Biochemist: What is the target, and where does the nanobody sit on it?

Structural biologist: It is a nucleotidyltransferase domain-containing protein from Anaerovibrio slackiae. The site spans strands, helices and loops, mixing acidic residues with hydrophobic ones. All structures and binding effects here are computed rather than measured.

Biochemist: The target sequence is: MPDYRSIMDKYIYKLQEIYGSKMKAVILYGSYARGDYTAESDIDIMLLVDMPDKEISKLFAKTSDMTYDFNFDNHIDISLIVKDINQFYKWVMVHPFYQNVQKEGVVLYGAA

The starting nanobody, numbered sequentially rather than by an antibody scheme, is: EVQLVESGGGLVQAGGSLRLSCVASGITISYNPMAWYRQPPGNERDWVATIKRRASEYADSVKGRFTVSRDNAKNTLYLQMNSLEPEDTATYYCWDINRDIWGQGTLVTVSS

Here is the predicted structure of the unmutated complex.
Amino acid sequence: MPDYRSIMDKYIYKLQEIYGSKMKAVILYGSYARGDYTAESDIDIMLLVDMPDKEISKLFAKTSDMTYDFNFDNHIDISLIVKDINQFYKWVMVHPFYQNVQKEGVVLYGAA
Amino acid sequence: EVQLVESGGGLVQAGGSLRLSCVASGITISYNPMAWYRQPPGNERDWVATIKRRASEYADSVKGRFTVSRDNAKNTLYLQMNSLEPEDTATYYCWDINRDIWGQGTLVTVSS
Repeated sequence: MPDYRSIMDKYIYKLQEIYGSKMKAVILYGSYARGDYTAESDIDIMLLVDMPDKEISKLFAKTSDMTYDFNFDNHIDISLIVKDINQFYKWVMVHPFYQNVQKEGVVLYGAA
Repeated sequence: EVQLVESGGGLVQAGGSLRLSCVASGITISYNPMAWYRQPPGNERDWVATIKRRASEYADSVKGRFTVSRDNAKNTLYLQMNSLEPEDTATYYCWDINRDIWGQGTLVTVSS
């Protein structure tokens, strides 16, 4: 992996500036986690936070603007999903999409 | 006010096609991860497809038959459904994953 870890560490820091102590995990999933990505692939990131989805939505513009600028500045294609960590664990029991994220995901950041 | 409004559902014979639309108002959905879910009668909501910044993912049951797409100029998410089967009968919902906003749904009935 050329310089993606260094770039991901910078992105994780930017996410920490927005979510603070509520930030619980950053998971890489999709083709980058599997190793079968192409030049046309997204870098798929799931951020798990300890807050309800309605509170996450209040931060959406800030998170989206930061991610847009970060993608532009670094010439990358991060696709971010932010979810309530409690909701994630409920859905992972029944939803193939979230099951795949748990199965193939690579934890880039984890809080205690 | 922020809304997602699905349309394009109806009654269709098995083997037929439908194109669902999800029009967003009050928000811009460009580059934002969006999903289609469906709820068969008497059952729980099932994931159908996710569209991300560049890539799309599909449930195994719809791969090769359904295509999710987005028209940024119309602020509209689409689901093209081909080779429909009676098992595809459900109310279809679009979902803004990050904002946790659901549409009201559009009913698709596939008759044999």

Is binding enhanced by the candidate with R53N, A55Y, E57L and R99K?

Structural biologist: No, predicted binding is diminished. In the starting CDR2, R53 forms a salt bridge with target D77, A55 makes a backbone hydrogen bond with target D42, and E57 lies near the like-charged target D44. In CDR3, R99 rests against target F60. The candidate has no reliable pose, and no single mutation can be blamed.

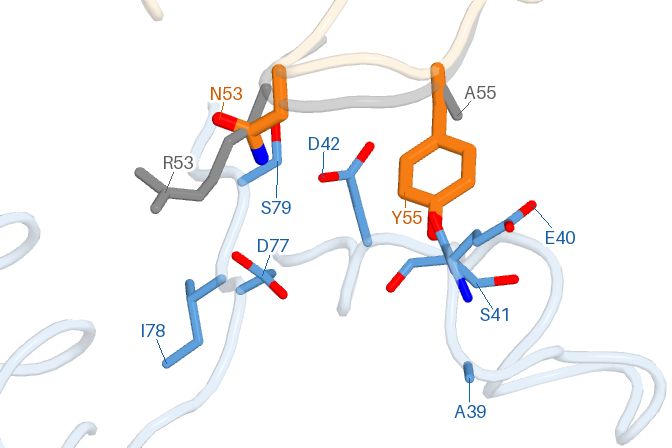
R53N and A55Y, overlaid on the earlier pose near target D42 and D77, with old side chains gray, new ones orange and target residues blue. Throughout, dashed lines are the polar contacts of just the one model drawn; the text counts only contacts that most of the models share.

Biochemist: Is the candidate with P33R, K52Y, R54N and R99L a stronger binder?

Structural biologist: No, it is predicted to be weaker, and its placement is uncertain. Originally, P33 in CDR1 touches target I81, R99 touches target F60, and K52 and R54 in CDR2 form salt bridges with target D44 and D77, respectively. Removing two positive charges from that acidic patch may contribute.

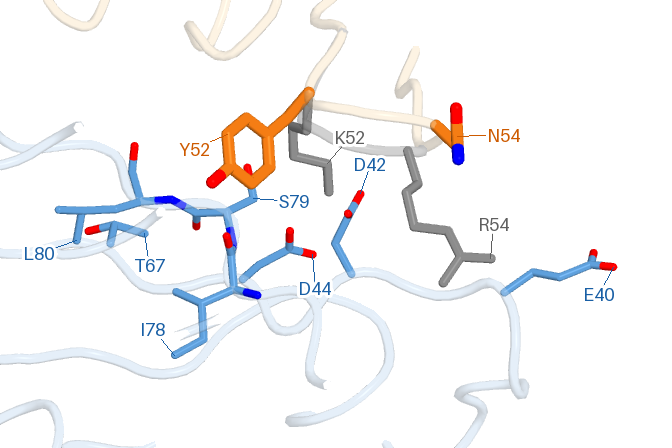
K52Y and R54N, overlaid on the earlier pose near target E40, D42 and D44.

Biochemist: What happens to binding with D100Y?

Structural biologist: It is expected to decrease. D100 in CDR3 sits near target D53, so removing its charge might seem helpful. But the tyrosine candidate cannot be placed reliably, and the contacts don't explain the loss.

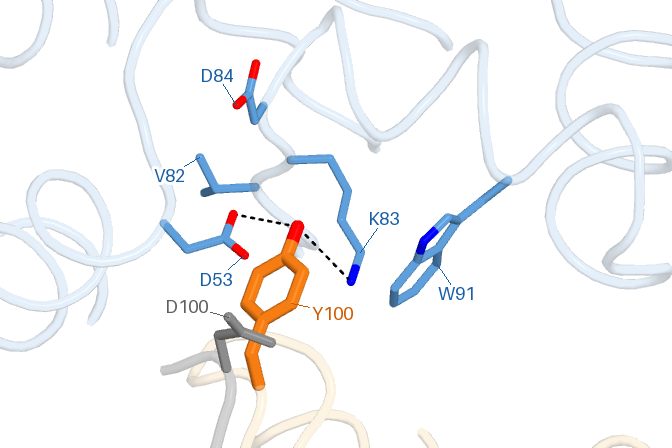
D100Y with target D53, K83 and W91.

Biochemist: Is binding enhanced by A55Y alone?

Structural biologist: No, modelled binding is diminished. Alanine's backbone bonds with target D42, while tyrosine yields no dependable pose. Perhaps this version of CDR2 accommodates the ring poorly.

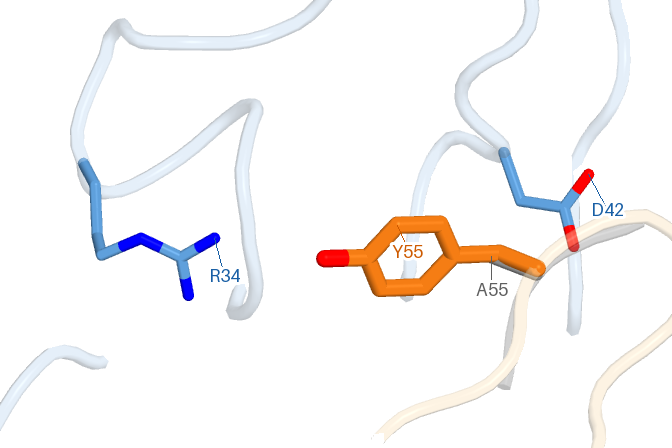
A55Y with target R34 and D42.

Biochemist: Is the Y31R candidate a stronger binder?

Structural biologist: No, it is predicted to bind about as well. Y31 in CDR1 has no steady contact, whereas arginine forms a salt bridge with target D65 and lies against target Y68. Elsewhere, contacts with target D42 and F97 appear and one with E40 goes. Added contacts need not mean a net gain, and the start remains the best design so far.

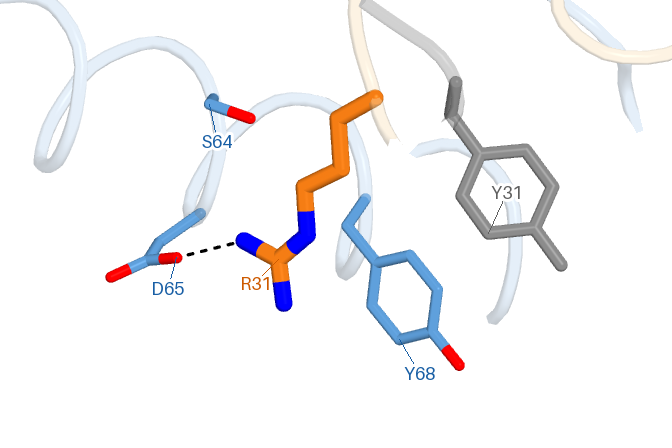
Y31R with target S64, D65 and Y68.

Biochemist: What happens if A55P is introduced?

Structural biologist: Predicted binding decreases, with no trustworthy pose. Proline restricts the backbone and lacks an amide hydrogen, either of which could disturb the bond A55 makes with target D42.

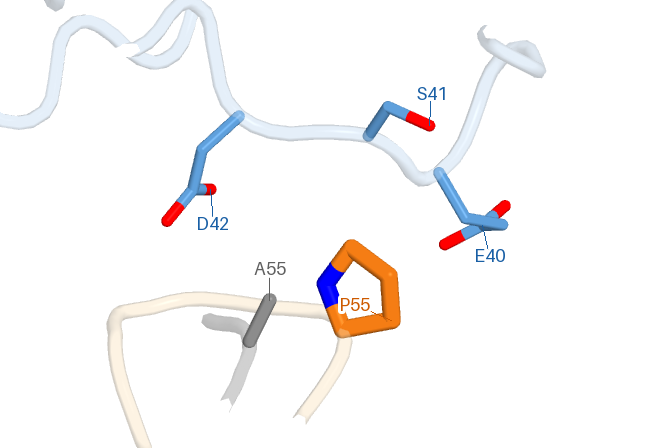
A55P with target E40, S41 and D42.

Biochemist: Is binding enhanced by R53Y?

Structural biologist: Yes, predicted binding is greatly enhanced. This CDR2 position gives up its salt bridge with target D77, but tyrosine nestles against target N71, D77, I78 and S79, with backbone hydrogen bonds to D42 and S79. Binder K52, I97 and N98 also gain contacts with target D42, F97 and K83, respectively. A broad ring apparently suits this surface better than a flexible charge. This becomes the best design so far.

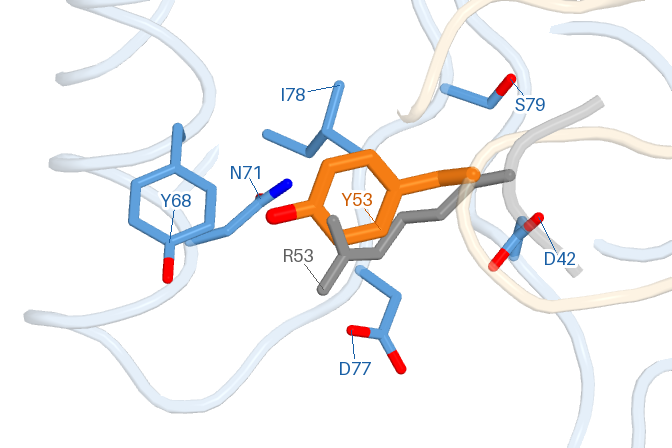
R53Y with target N71, D77, I78 and S79.

Biochemist: Does adding R54G make a stronger binder?

Structural biologist: No, a far weaker one is predicted, without a settled pose. R54 provides a salt bridge to target D77 and a backbone bond with target D42. Glycine removes the charge and probably loosens the loop.

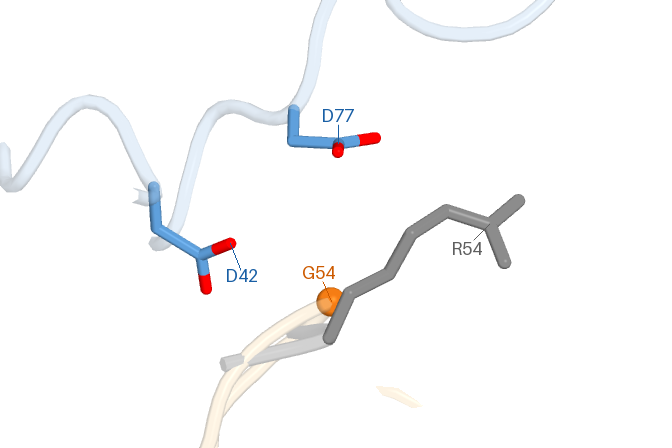
R54G with target D42 and D77.

Biochemist: What happens with T28S, S30L, Y31R and A55Y together?

Structural biologist: Predicted binding increases, so all four join R53Y in the best design so far. In CDR1, position 28 has no steady contact before or after, L30 newly grazes target S64, and R31 leans on target Y68, as Y31 does in the R53Y design. In CDR2, Y55 keeps the backbone bond with target D42 and adds packing along target E40, S41 and D42, while Y53 loses its own bond there.

In the starting design, A55Y alone hurts and Y31R changes little, so context may matter. No one mutation can take the credit.

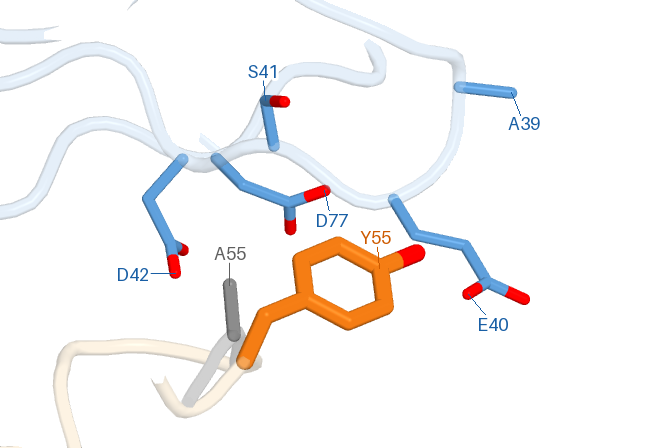
A55Y with target E40, S41 and D42.

Biochemist: Is binding enhanced by R31T?

Structural biologist: No, it is sharply diminished in the prediction. Threonine only brushes target Y68, where arginine packs against it, and binder Y53 loses its backbone bond with target S79. The short side chain may lack the reach.

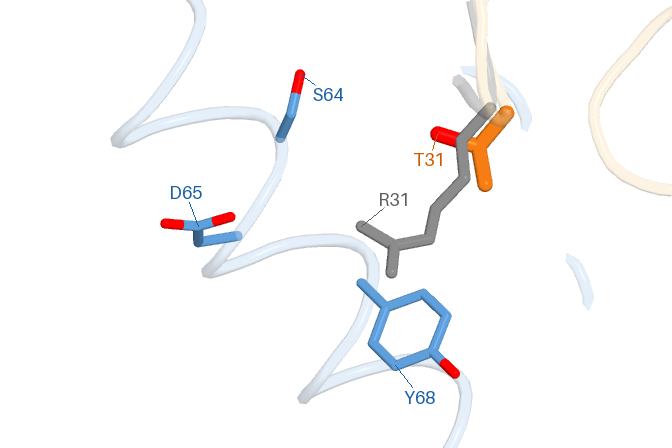
R31T with target S64, D65 and Y68.

Biochemist: Is the candidate with L30Q, Y55L, N98L and R99K a stronger binder?

Structural biologist: No, it is predicted to be much weaker and has no clear pose. Beforehand, L30 skims target S64, Y55 covers the target's E40 to D42 loop, and R99 meets target F60. N98 in CDR3 hydrogen-bonds to the backbone of target L80 and V82, which leucine's side chain cannot do. That is one plausible cause among several.

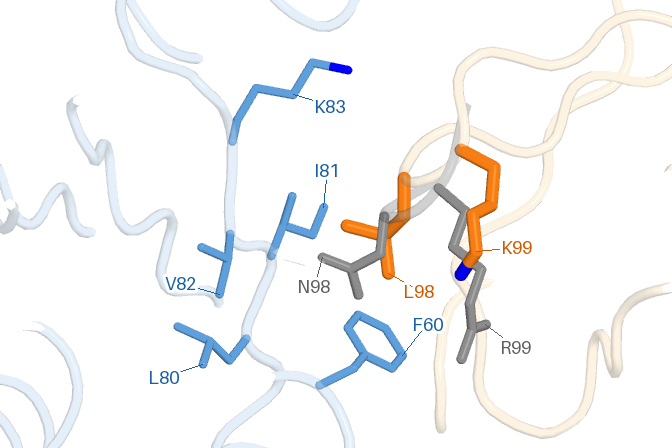
N98L and R99K with target F60, L80 and V82.

Biochemist: What does R31K do to binding?

Structural biologist: Predicted binding falls steeply. Lysine keeps both the positive charge and the packing against target Y68, though binder Y53 again loses its bond with target S79. Arginine's flat guanidinium group may suit the ring better, but the local contacts don't explain so large a drop.

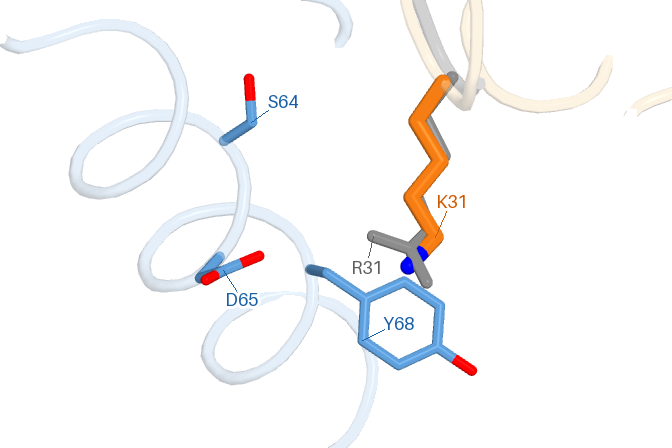
R31K with target S64, D65 and Y68.

Biochemist: Is binding enhanced by N98D?

Structural biologist: No, computed binding is greatly diminished. Aspartate retains the packing against target F60 and I81 and the bonds with V82 and K83, but loses the bond to the target's L80 backbone. Asparagine's amide can donate a hydrogen bond and a carboxylate cannot, which probably matters, as may placing a charge among hydrophobic residues.

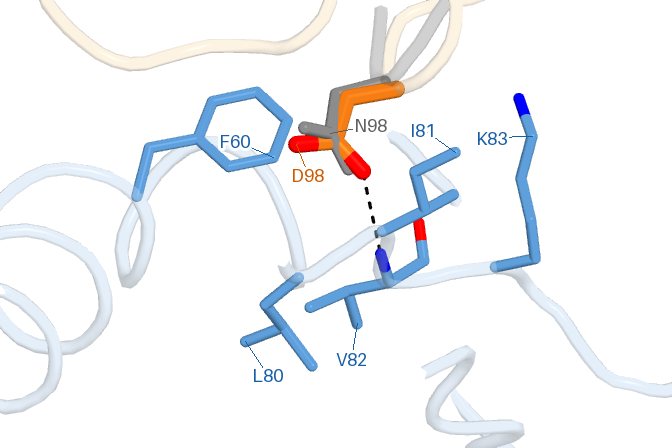
N98D with target F60, L80, I81 and V82.

Biochemist: Is the candidate with R31Y, R54F, Y55H and R99Q a stronger binder?

Structural biologist: No, it is expected to be far weaker. The replaced residues contact target Y68, D77, the E40 to D42 loop and F60, respectively, and no convincing pose emerges. Losing R54's salt bridge would fit the R54G result, but the effects cannot be separated.

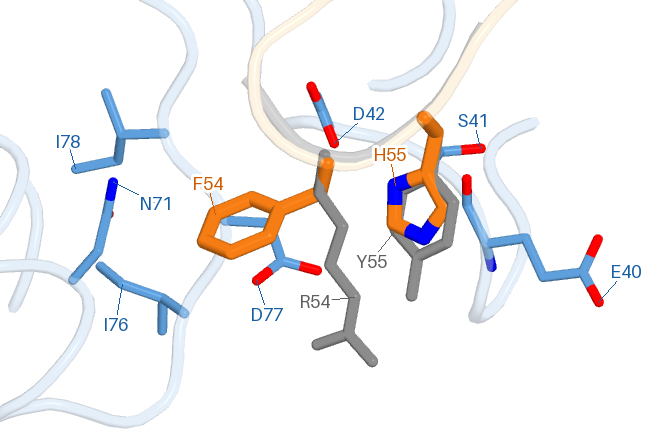
Y55H and R54F with target E40, D42 and D77.

Biochemist: What happens to binding with Y53L?

Structural biologist: The prediction is a large decrease. Leucine still touches target D77 but loses target N71, I78 and S79. It gains a backbone bond with target D42 while binder Y55 loses one. Hydrophobicity alone seems unable to replace tyrosine's broad ring and hydroxyl.

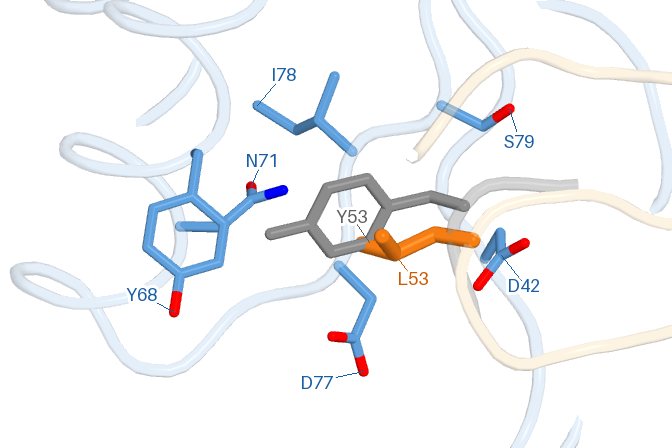
Y53L with target N71, D77, I78 and S79.

Biochemist: Is binding enhanced by K52T?

Structural biologist: No, predicted binding is severely diminished, and the pose is unresolved. K52 lies against target D42 and D44, forming a salt bridge with the latter. Threonine presumably lacks both the length and the charge to do so.

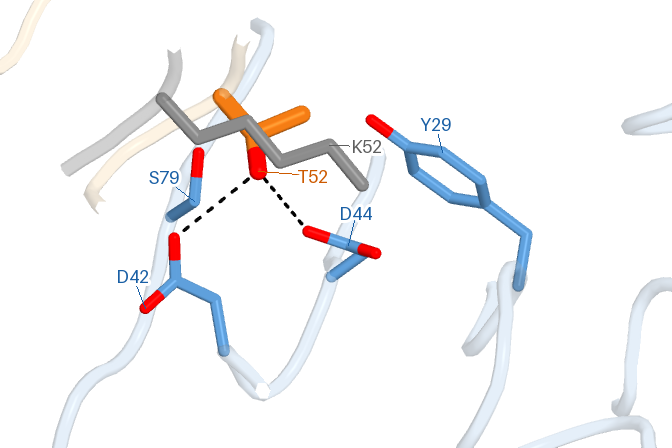
K52T with target D42 and D44.

Biochemist: Which design is best overall?

Structural biologist: The one carrying T28S, S30L, Y31R, R53Y and A55Y. It is predicted to bind far better than the start, with moderate confidence in its interface.

Its sequence is: EVQLVESGGGLVQAGGSLRLSCVASGISILRNPMAWYRQPPGNERDWVATIKYRYSEYADSVKGRFTVSRDNAKNTLYLQMNSLEPEDTATYYCWDINRDIWGQGTLVTVSS

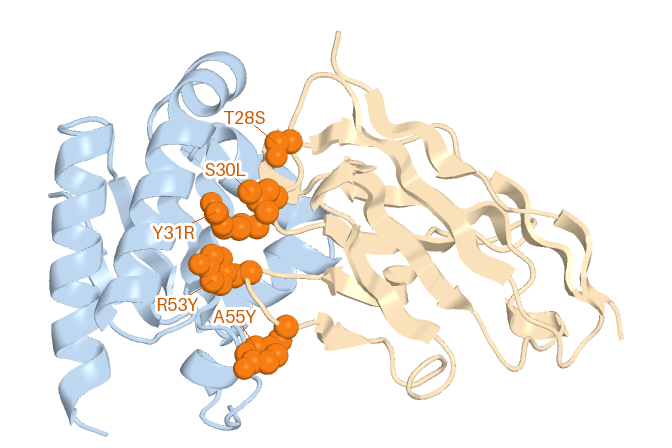
The final complex, with the target pale blue, the binder pale orange and side chains that differ from the start as orange spheres.

Biochemist: So what does this target want from a binder?

Structural biologist: The predictions favor a CDR2 that alternates long positive side chains with aromatic ones. K52 and R54 pair with target D44 and D77, while Y53, the clearest single gain, spreads over target N71 and D77 to S79. Y55 fits the target's acidic loop, though its support comes only from a combined change. In CDR1, they favor arginine at 31 against target Y68, and in CDR3, a neutral amide at 98 bonding to the target's strand backbone.

They disfavor stripping the charge from 52 or 54, leucine at 53, proline at 55 and threonine at 31. Even conservative-looking swaps such as R31K and N98D carry a large predicted cost.